# Side-chain swaps in an antibody Fv against a bacterial ABM domain-containing protein

The target is a bacterial ABM domain-containing protein: MTSALIARYHVVPGNAARVEDALRAMAERVKADEPACLIYNANVDPDNENLYCLYEVYTDEDAVAAHRETPHFKEFIESIIVPVLEKRERELYRQVIG

The starting Fv, numbered sequentially along each chain: VH: QVQLQQSGPRLVRPSQTLSLTCAISGDSSLNTVYHESWIRQSPSRGLEWLGRTLANSPGLNDYAVSVKSRITVNPDTSRNQFTLQLNSVTPEDTALYYCARRIMDLESDTVEKKEYWGQGTLVTVSS VL: QSALTQPASVSGSPGQSITISCTGTSSDIGKYYQVNWYQQHPDKAPKVLLYEVSRRASGVSSRFSGSKSGNTASLTISGLQAEDQADYHCSSDAEDHGVVFGGGTKLTVL

Predicted structure:
């Protein structure tokens, strides 16, 4: 069952550039190594340069769980991004119209 | 309560490898990220960050430029430990060595951060 | 050397407020809001007081506060108490993915 994930990263001020660089590298690895990830978009709030919104679509919830165990998730999300986040919000949805 | 307990030799000869272990005890929340670090302290240089590794992910490391060619920090998740190896030591590596674990708790929306330090191990490098 | 600069010592009387400065460069303190402050009593490991410039670690008194302007971070201790007598260290993230420390400040409570 196709799943959509919305994640919001509230970045500690001054760290947006290194978060965005890590997300760019992350997105390249997701496209190369995760065929079950159908969409991986990183967006920035036009009125808040420190607020990133990830829109991700996966073939099923097992693919969402597998994404978190990938080497690139650990390398970019856990190693670089999480230490410079103030908040991280995650919302998971079942896709009904795609 | 999280506690870090250090072990390893206190006397190391020049040109040898300094090896220290940091054992971690106490409960950790699910949905957390750990960074594990080594820091040393000397009267002449004060506190000096040496490097860190991501727990549960061997090979993801950041090292201080001054020691990058000689240092390895490795997690050992099966034993809830992490180690420092510093190769080719000289008397300038004599210092009080600390391990530390930084915990980034993702259980709630706020990323709470905590940091625990070991008791310190004074390592002397001399012949 | 390219470490963060702190005054070697500061002093204050019980009940007063004091401020300890930590000055870096545009490549560390000036770039990121990733400044930590540590308290270290004699023969003890450092203990984190503040992280991300101004956020208090769990269990740390609101008498400790932090700020940053440009390349300088500051720790303010209000309502000084005898137990505040200790060494205080700052640290910052740096552009090379590393961490740099200040030289430390000895606080004496007179």

All structures and binding verdicts here come from computation, not from experiment.

## Step 1: K to Y at heavy position 113

Heavy K113, in CDR-H3, hydrogen-bonds to the backbone of target L85. How does tyrosine fare in its place?

The variant ranks far worse, so the starting design remains the template, the best so far and the basis for the next swap. Heavy Y113 has no stable contact with the target, and the Fv docks differently. A rigid ring probably cannot reach the backbone as the flexible lysine does.

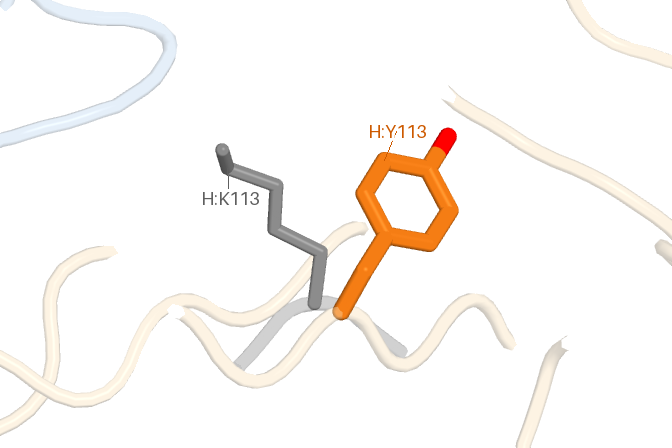
K to Y at heavy position 113, with the old binder overlaid on the new pose, the old side chain gray and the new orange; target residues, blue elsewhere, are too distant to draw. Here and below, any dashes link polar atoms that lie close in one sampled model; the description keeps to bonds found in a majority of the models.

## Step 2: M to F at heavy position 104

Heavy M104, in CDR-H3, rests against target V82 and P83, where a helix gives way to a loop. What does phenylalanine do here?

It scores above the template and is carried forward. Heavy F104 touches the same residues, and heavy K113 gains a hydrogen bond to the backbone of target P83. The flat, stiffer ring may cover this nonpolar patch better than methionine.

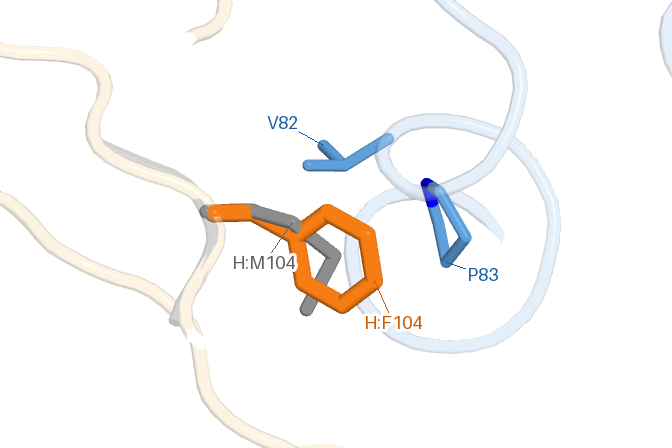
M to F at heavy position 104, with target V82 and P83.

## Step 3: T to I at heavy position 110, Q to I at light position 34

Heavy T110, in CDR-H3, grazes target E86 and K87. Light Q34, in CDR-L1, lies against target V84 and hydrogen-bonds to the backbone of P83. What happens when both become isoleucine?

The pair ranks better and becomes the template. Heavy I110 leans on target K87, while light I34 gives up the hydrogen bond but stays against target V84. Heavy H35 trades packing against target S79 for a hydrogen bond to its backbone, and packing is lost between heavy A55 and target E78 and between heavy L60 and target K74. A nonpolar neighbour plausibly suits target V84, though this step alone cannot credit either swap.

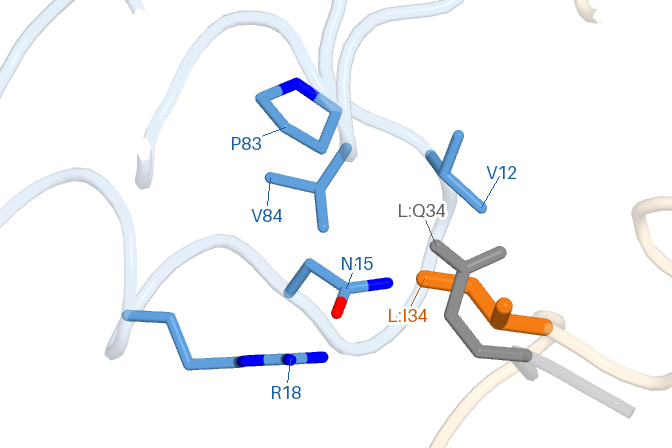
Q to I at light position 34, with target V12, N15, R18, P83 and V84.

## Step 4: D to W at heavy position 109, D to H at light position 93

Heavy D109, in CDR-H3, pairs backbone to backbone with target R88 and touches the like-charged E89. Light D93, in CDR-L3, forms a salt bridge with target R18. What comes of replacing both acids?

The result scores far below the template, and neither swap is kept. No reliable pose emerges, so the new contacts are unknown. Losing the salt bridge, crowding the target strand with tryptophan, or both could be responsible.

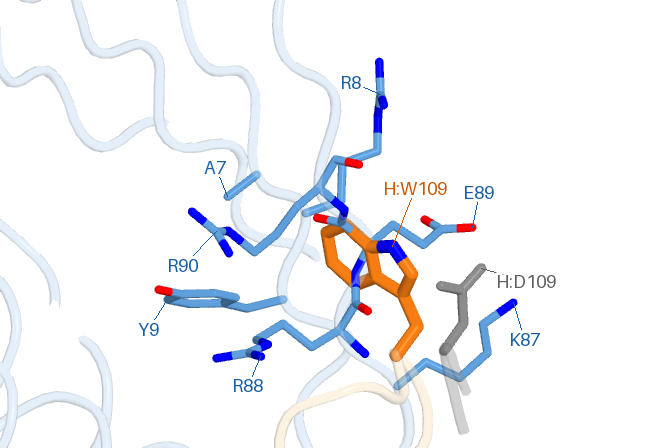
D to W at heavy position 109, overlaid on the earlier pose, with target residues including K87, R88 and E89.

## Step 5: F to R at heavy position 104

In the current template, heavy F104 sits against target P83. How does arginine compare?

It ranks far worse, and phenylalanine stays. The Fv can no longer be placed with confidence. The likely cause is the cost of burying a charge against a nonpolar patch that accepts both methionine and phenylalanine.

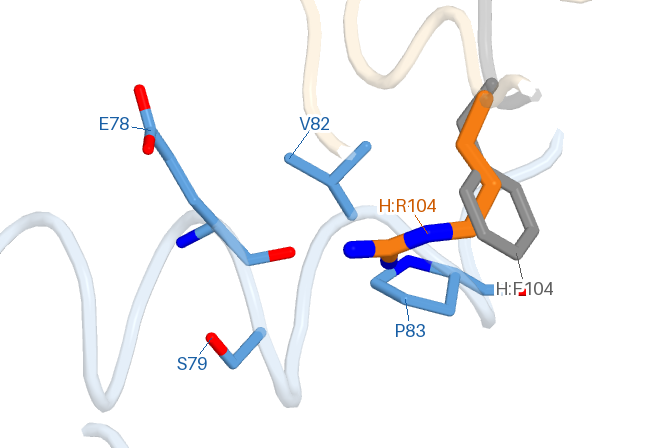
F to R at heavy position 104, overlaid on the earlier pose, with target E78, S79, V82 and P83.

## Step 6: V to N at heavy position 111

Heavy V111, in CDR-H3, nestles against target L85, E86 and K87 and shares a backbone hydrogen bond with E86. What follows from asparagine, similar in size but polar?

The swap scores below the template and is dropped. Heavy N111 hydrogen-bonds to the backbone of target V82 and L85 instead of making valine's contacts. Heavy I110 loses its packing against target K87, and the contacts of heavy H35 and L54 shift along the target helix. The new bonds apparently do not repay the lost packing and strand pairing.

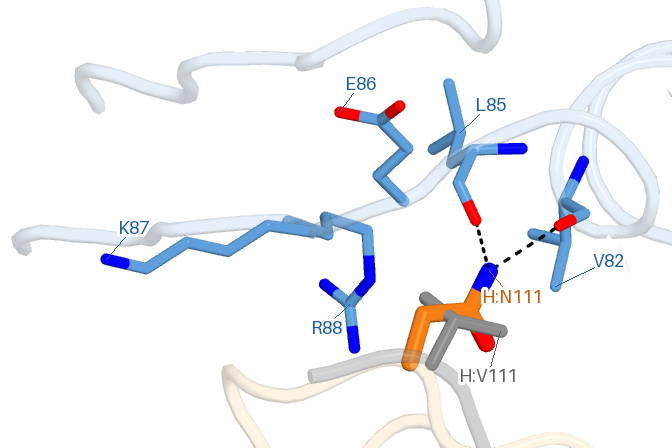
V to N at heavy position 111, with target V82 and L85 through R88.

## Step 7: F to G at heavy position 104, Y to F at light position 33

Heavy F104 covers target P83, and light Y33, in CDR-L1, covers target P13. What if the first loses its side chain and the second its hydroxyl?

This design ranks far worse, leaving the template unchanged. The pose shifts, with heavy G104 making no lasting contact and light F33 only brushing target K87. Stripping the ring from heavy position 104 seems the likelier cause, but the swaps are not tested separately.

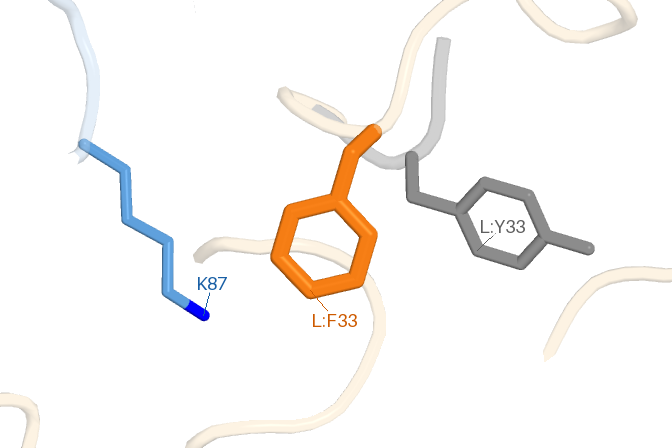
Y to F at light position 33, with the old binder overlaid on the new pose and target K87 drawn.

## Step 8: V to Y at heavy position 111, Y to E at light position 32

Heavy V111 lies along target L85 to K87, while light Y32, in CDR-L1, rests on target R18. How do a larger side chain at the first site and an acid at the second perform?

Together they score far below the template and are discarded. With no trustworthy pose, contacts cannot explain the drop. Tyrosine may be too bulky beside the strand, or glutamate, despite its complementary charge, may be a poor substitute for a ring against arginine.

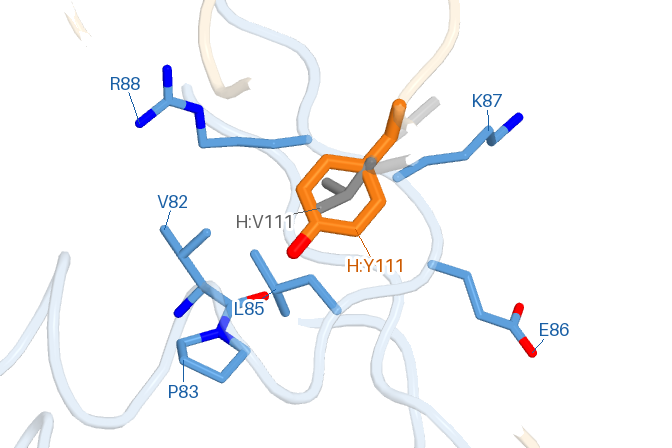
V to Y at heavy position 111, overlaid on the earlier pose, with target V82, P83 and L85 through R88.

## Step 9: A to Y at heavy position 55

Heavy A55, in CDR-H2, makes only glancing contact with target S79. Does a much larger residue change the ranking?

The variant ranks about level with the template, which keeps alanine. Heavy Y55 finds no consistent partner, although light Y32 gains a backbone hydrogen bond to target N15. The ring probably lies outside the interface, where size adds little.

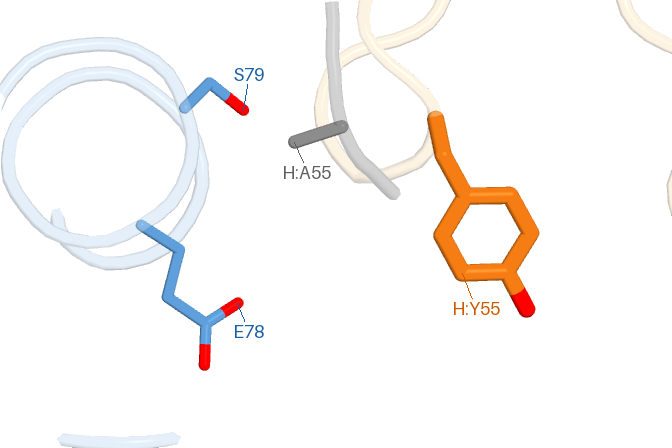
A to Y at heavy position 55, with target E78 and S79.

## Step 10: I to K at heavy position 110, R to H at light position 55

Heavy I110 leans on target K87, and light R55, in CDR-L2, just reaches target E86. What is the effect of adding a positive charge at one and largely removing it at the other?

The ranking hardly moves, and neither swap is adopted. Heavy K110 only skims target E86 and K87, and light H55 holds no stable contact. Both side chains look peripheral, though opposing effects could cancel.

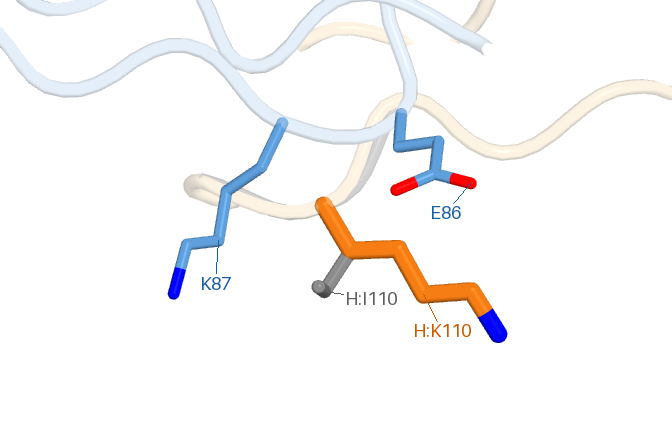
I to K at heavy position 110, with target E86 and K87.

## Step 11: Y to W at light position 33

Light Y33 lies against P13 in a target loop. Where does the broader ring of tryptophan rank?

It scores about the same, so tyrosine stays. Light W33 still covers target P13 and forms a backbone hydrogen bond with it, as tyrosine does in the starting design. Either ring seems sufficient for this proline.

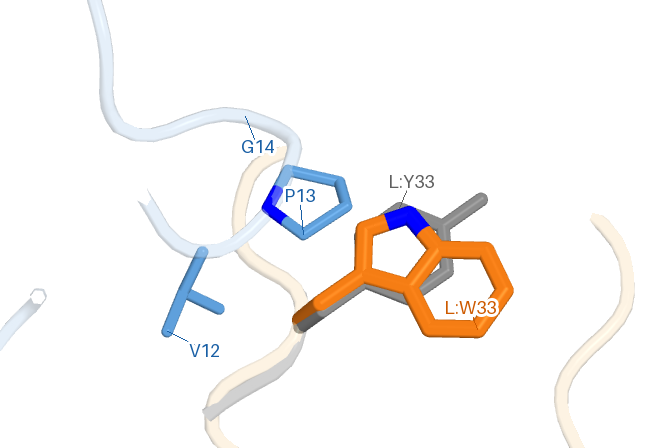
Y to W at light position 33, with target V12, P13 and G14.

## Step 12: V to I at heavy position 111

Heavy V111 contacts target L85, E86 and K87 and pairs with the E86 backbone. What does one more carbon do?

The two designs rank roughly alike, and the template keeps valine. Heavy I111 preserves those contacts and also reaches target V82, while heavy L60 picks up target I80. A compact, branched, nonpolar residue appears to be what counts, and valine already supplies that.

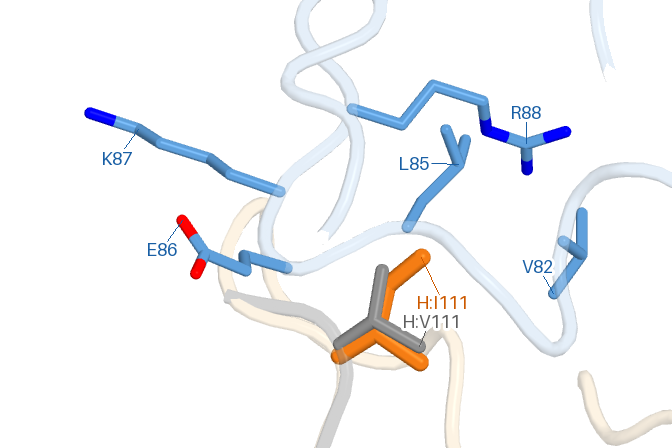
V to I at heavy position 111, with target V82 and L85 through R88.

## Step 13: L to F at heavy position 54

Heavy L54, in CDR-H2, only brushes S79 on the target helix. How does the design fare with phenylalanine?

It ranks better and takes over as the template. Heavy F54 settles against target S79, and heavy N56 gains packing against target K74. Meanwhile heavy H35 loses its hydrogen bond to target S79 and its packing against P83, and heavy L60 comes off target E75. The ring may fill a gap left by leucine, seating CDR-H2 well enough to outweigh those losses.

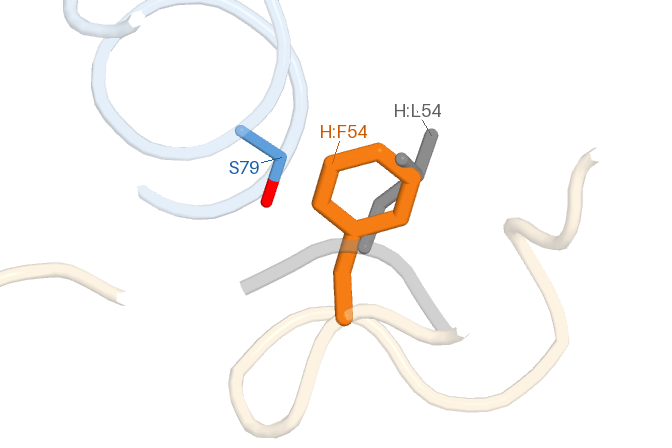
L to F at heavy position 54, with target S79.

## Step 14: I to T at heavy position 110

Heavy I110 still rests on target K87. What happens on returning to the starting threonine?

The variant scores on a par with the template, which retains isoleucine. Heavy T110 merely grazes target E86 and K87, so the lost packing seems to matter little. This points to light I34 as the likelier source of the gain in step 3, although the template has changed since then.

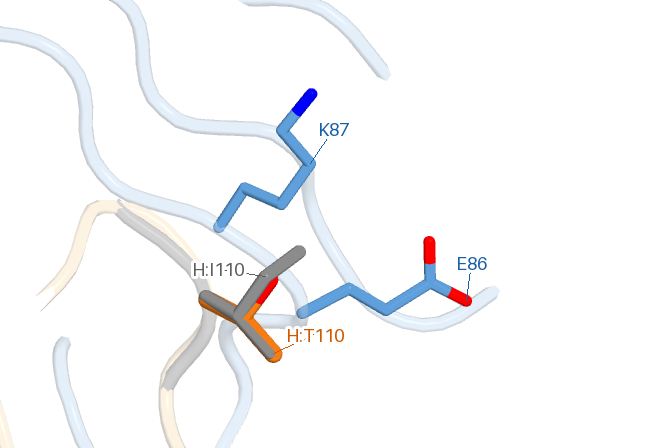
I to T at heavy position 110, with target E86 and K87.

## Step 15: I to L at heavy position 110

Heavy I110 meets target K87 with a side chain that branches next to the backbone. Does leucine, branching farther out, make a difference?

The ranking is essentially unchanged, and the swap is not kept. Heavy L110 touches target E86 and K87 only lightly, which again suggests a tolerant position.

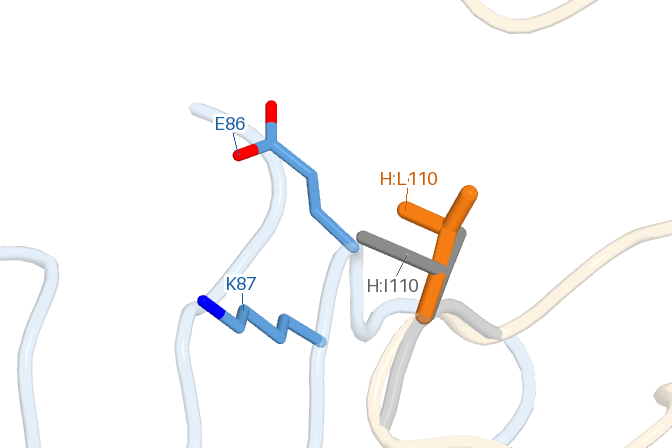
I to L at heavy position 110, with target E86 and K87.

## What the predictions favor against this target

The best design overall is the template from step 13, which ranks far better than the start and has a confidently predicted interface. It carries L to F at heavy position 54, M to F at heavy position 104, T to I at heavy position 110 and Q to I at light position 34.

Its sequence: VH: QVQLQQSGPRLVRPSQTLSLTCAISGDSSLNTVYHESWIRQSPSRGLEWLGRTFANSPGLNDYAVSVKSRITVNPDTSRNQFTLQLNSVTPEDTALYYCARRIFDLESDIVEKKEYWGQGTLVTVSS VL: QSALTQPASVSGSPGQSITISCTGTSSDIGKYYIVNWYQQHPDKAPKVLLYEVSRRASGVSSRFSGSKSGNTASLTISGLQAEDQADYHCSSDAEDHGVVFGGGTKLTVL

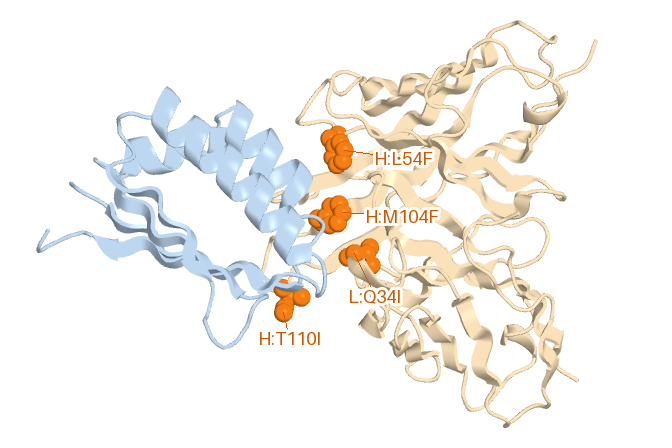
The whole final complex, with the target pale blue, the binder pale orange and side chains that differ from the start as orange spheres.

The predictions favor nonpolar cover for target V82, P83 and V84: phenylalanine at heavy position 104, alongside heavy L106, and probably isoleucine at light position 34. On the adjoining helix, they prefer phenylalanine to leucine at heavy position 54, against target S79. Nearby, heavy N56 hydrogen-bonds to target E78, and heavy S57 to target K74 and S79.

Along the target strand, the modelled interface uses backbone pairing, joining heavy D109 to target R88 and heavy V111 to target E86. Valine or isoleucine suits heavy position 111, and lysine at heavy position 113 reaches the backbone of target L85. Tyrosine or tryptophan at light position 33 covers target P13. Light Y32 and D93 hold target R18 and seem worth keeping, though each is changed only alongside another swap.

Heavy position 110 accepts varied side chains, and extra bulk at heavy position 55 brings no predicted gain. The predictions argue against arginine at heavy position 104, asparagine at heavy position 111 and tyrosine at heavy position 113. Less certainly, because the evidence comes from paired swaps, they also disfavor glycine at heavy position 104 and large rings at heavy positions 109 and 111.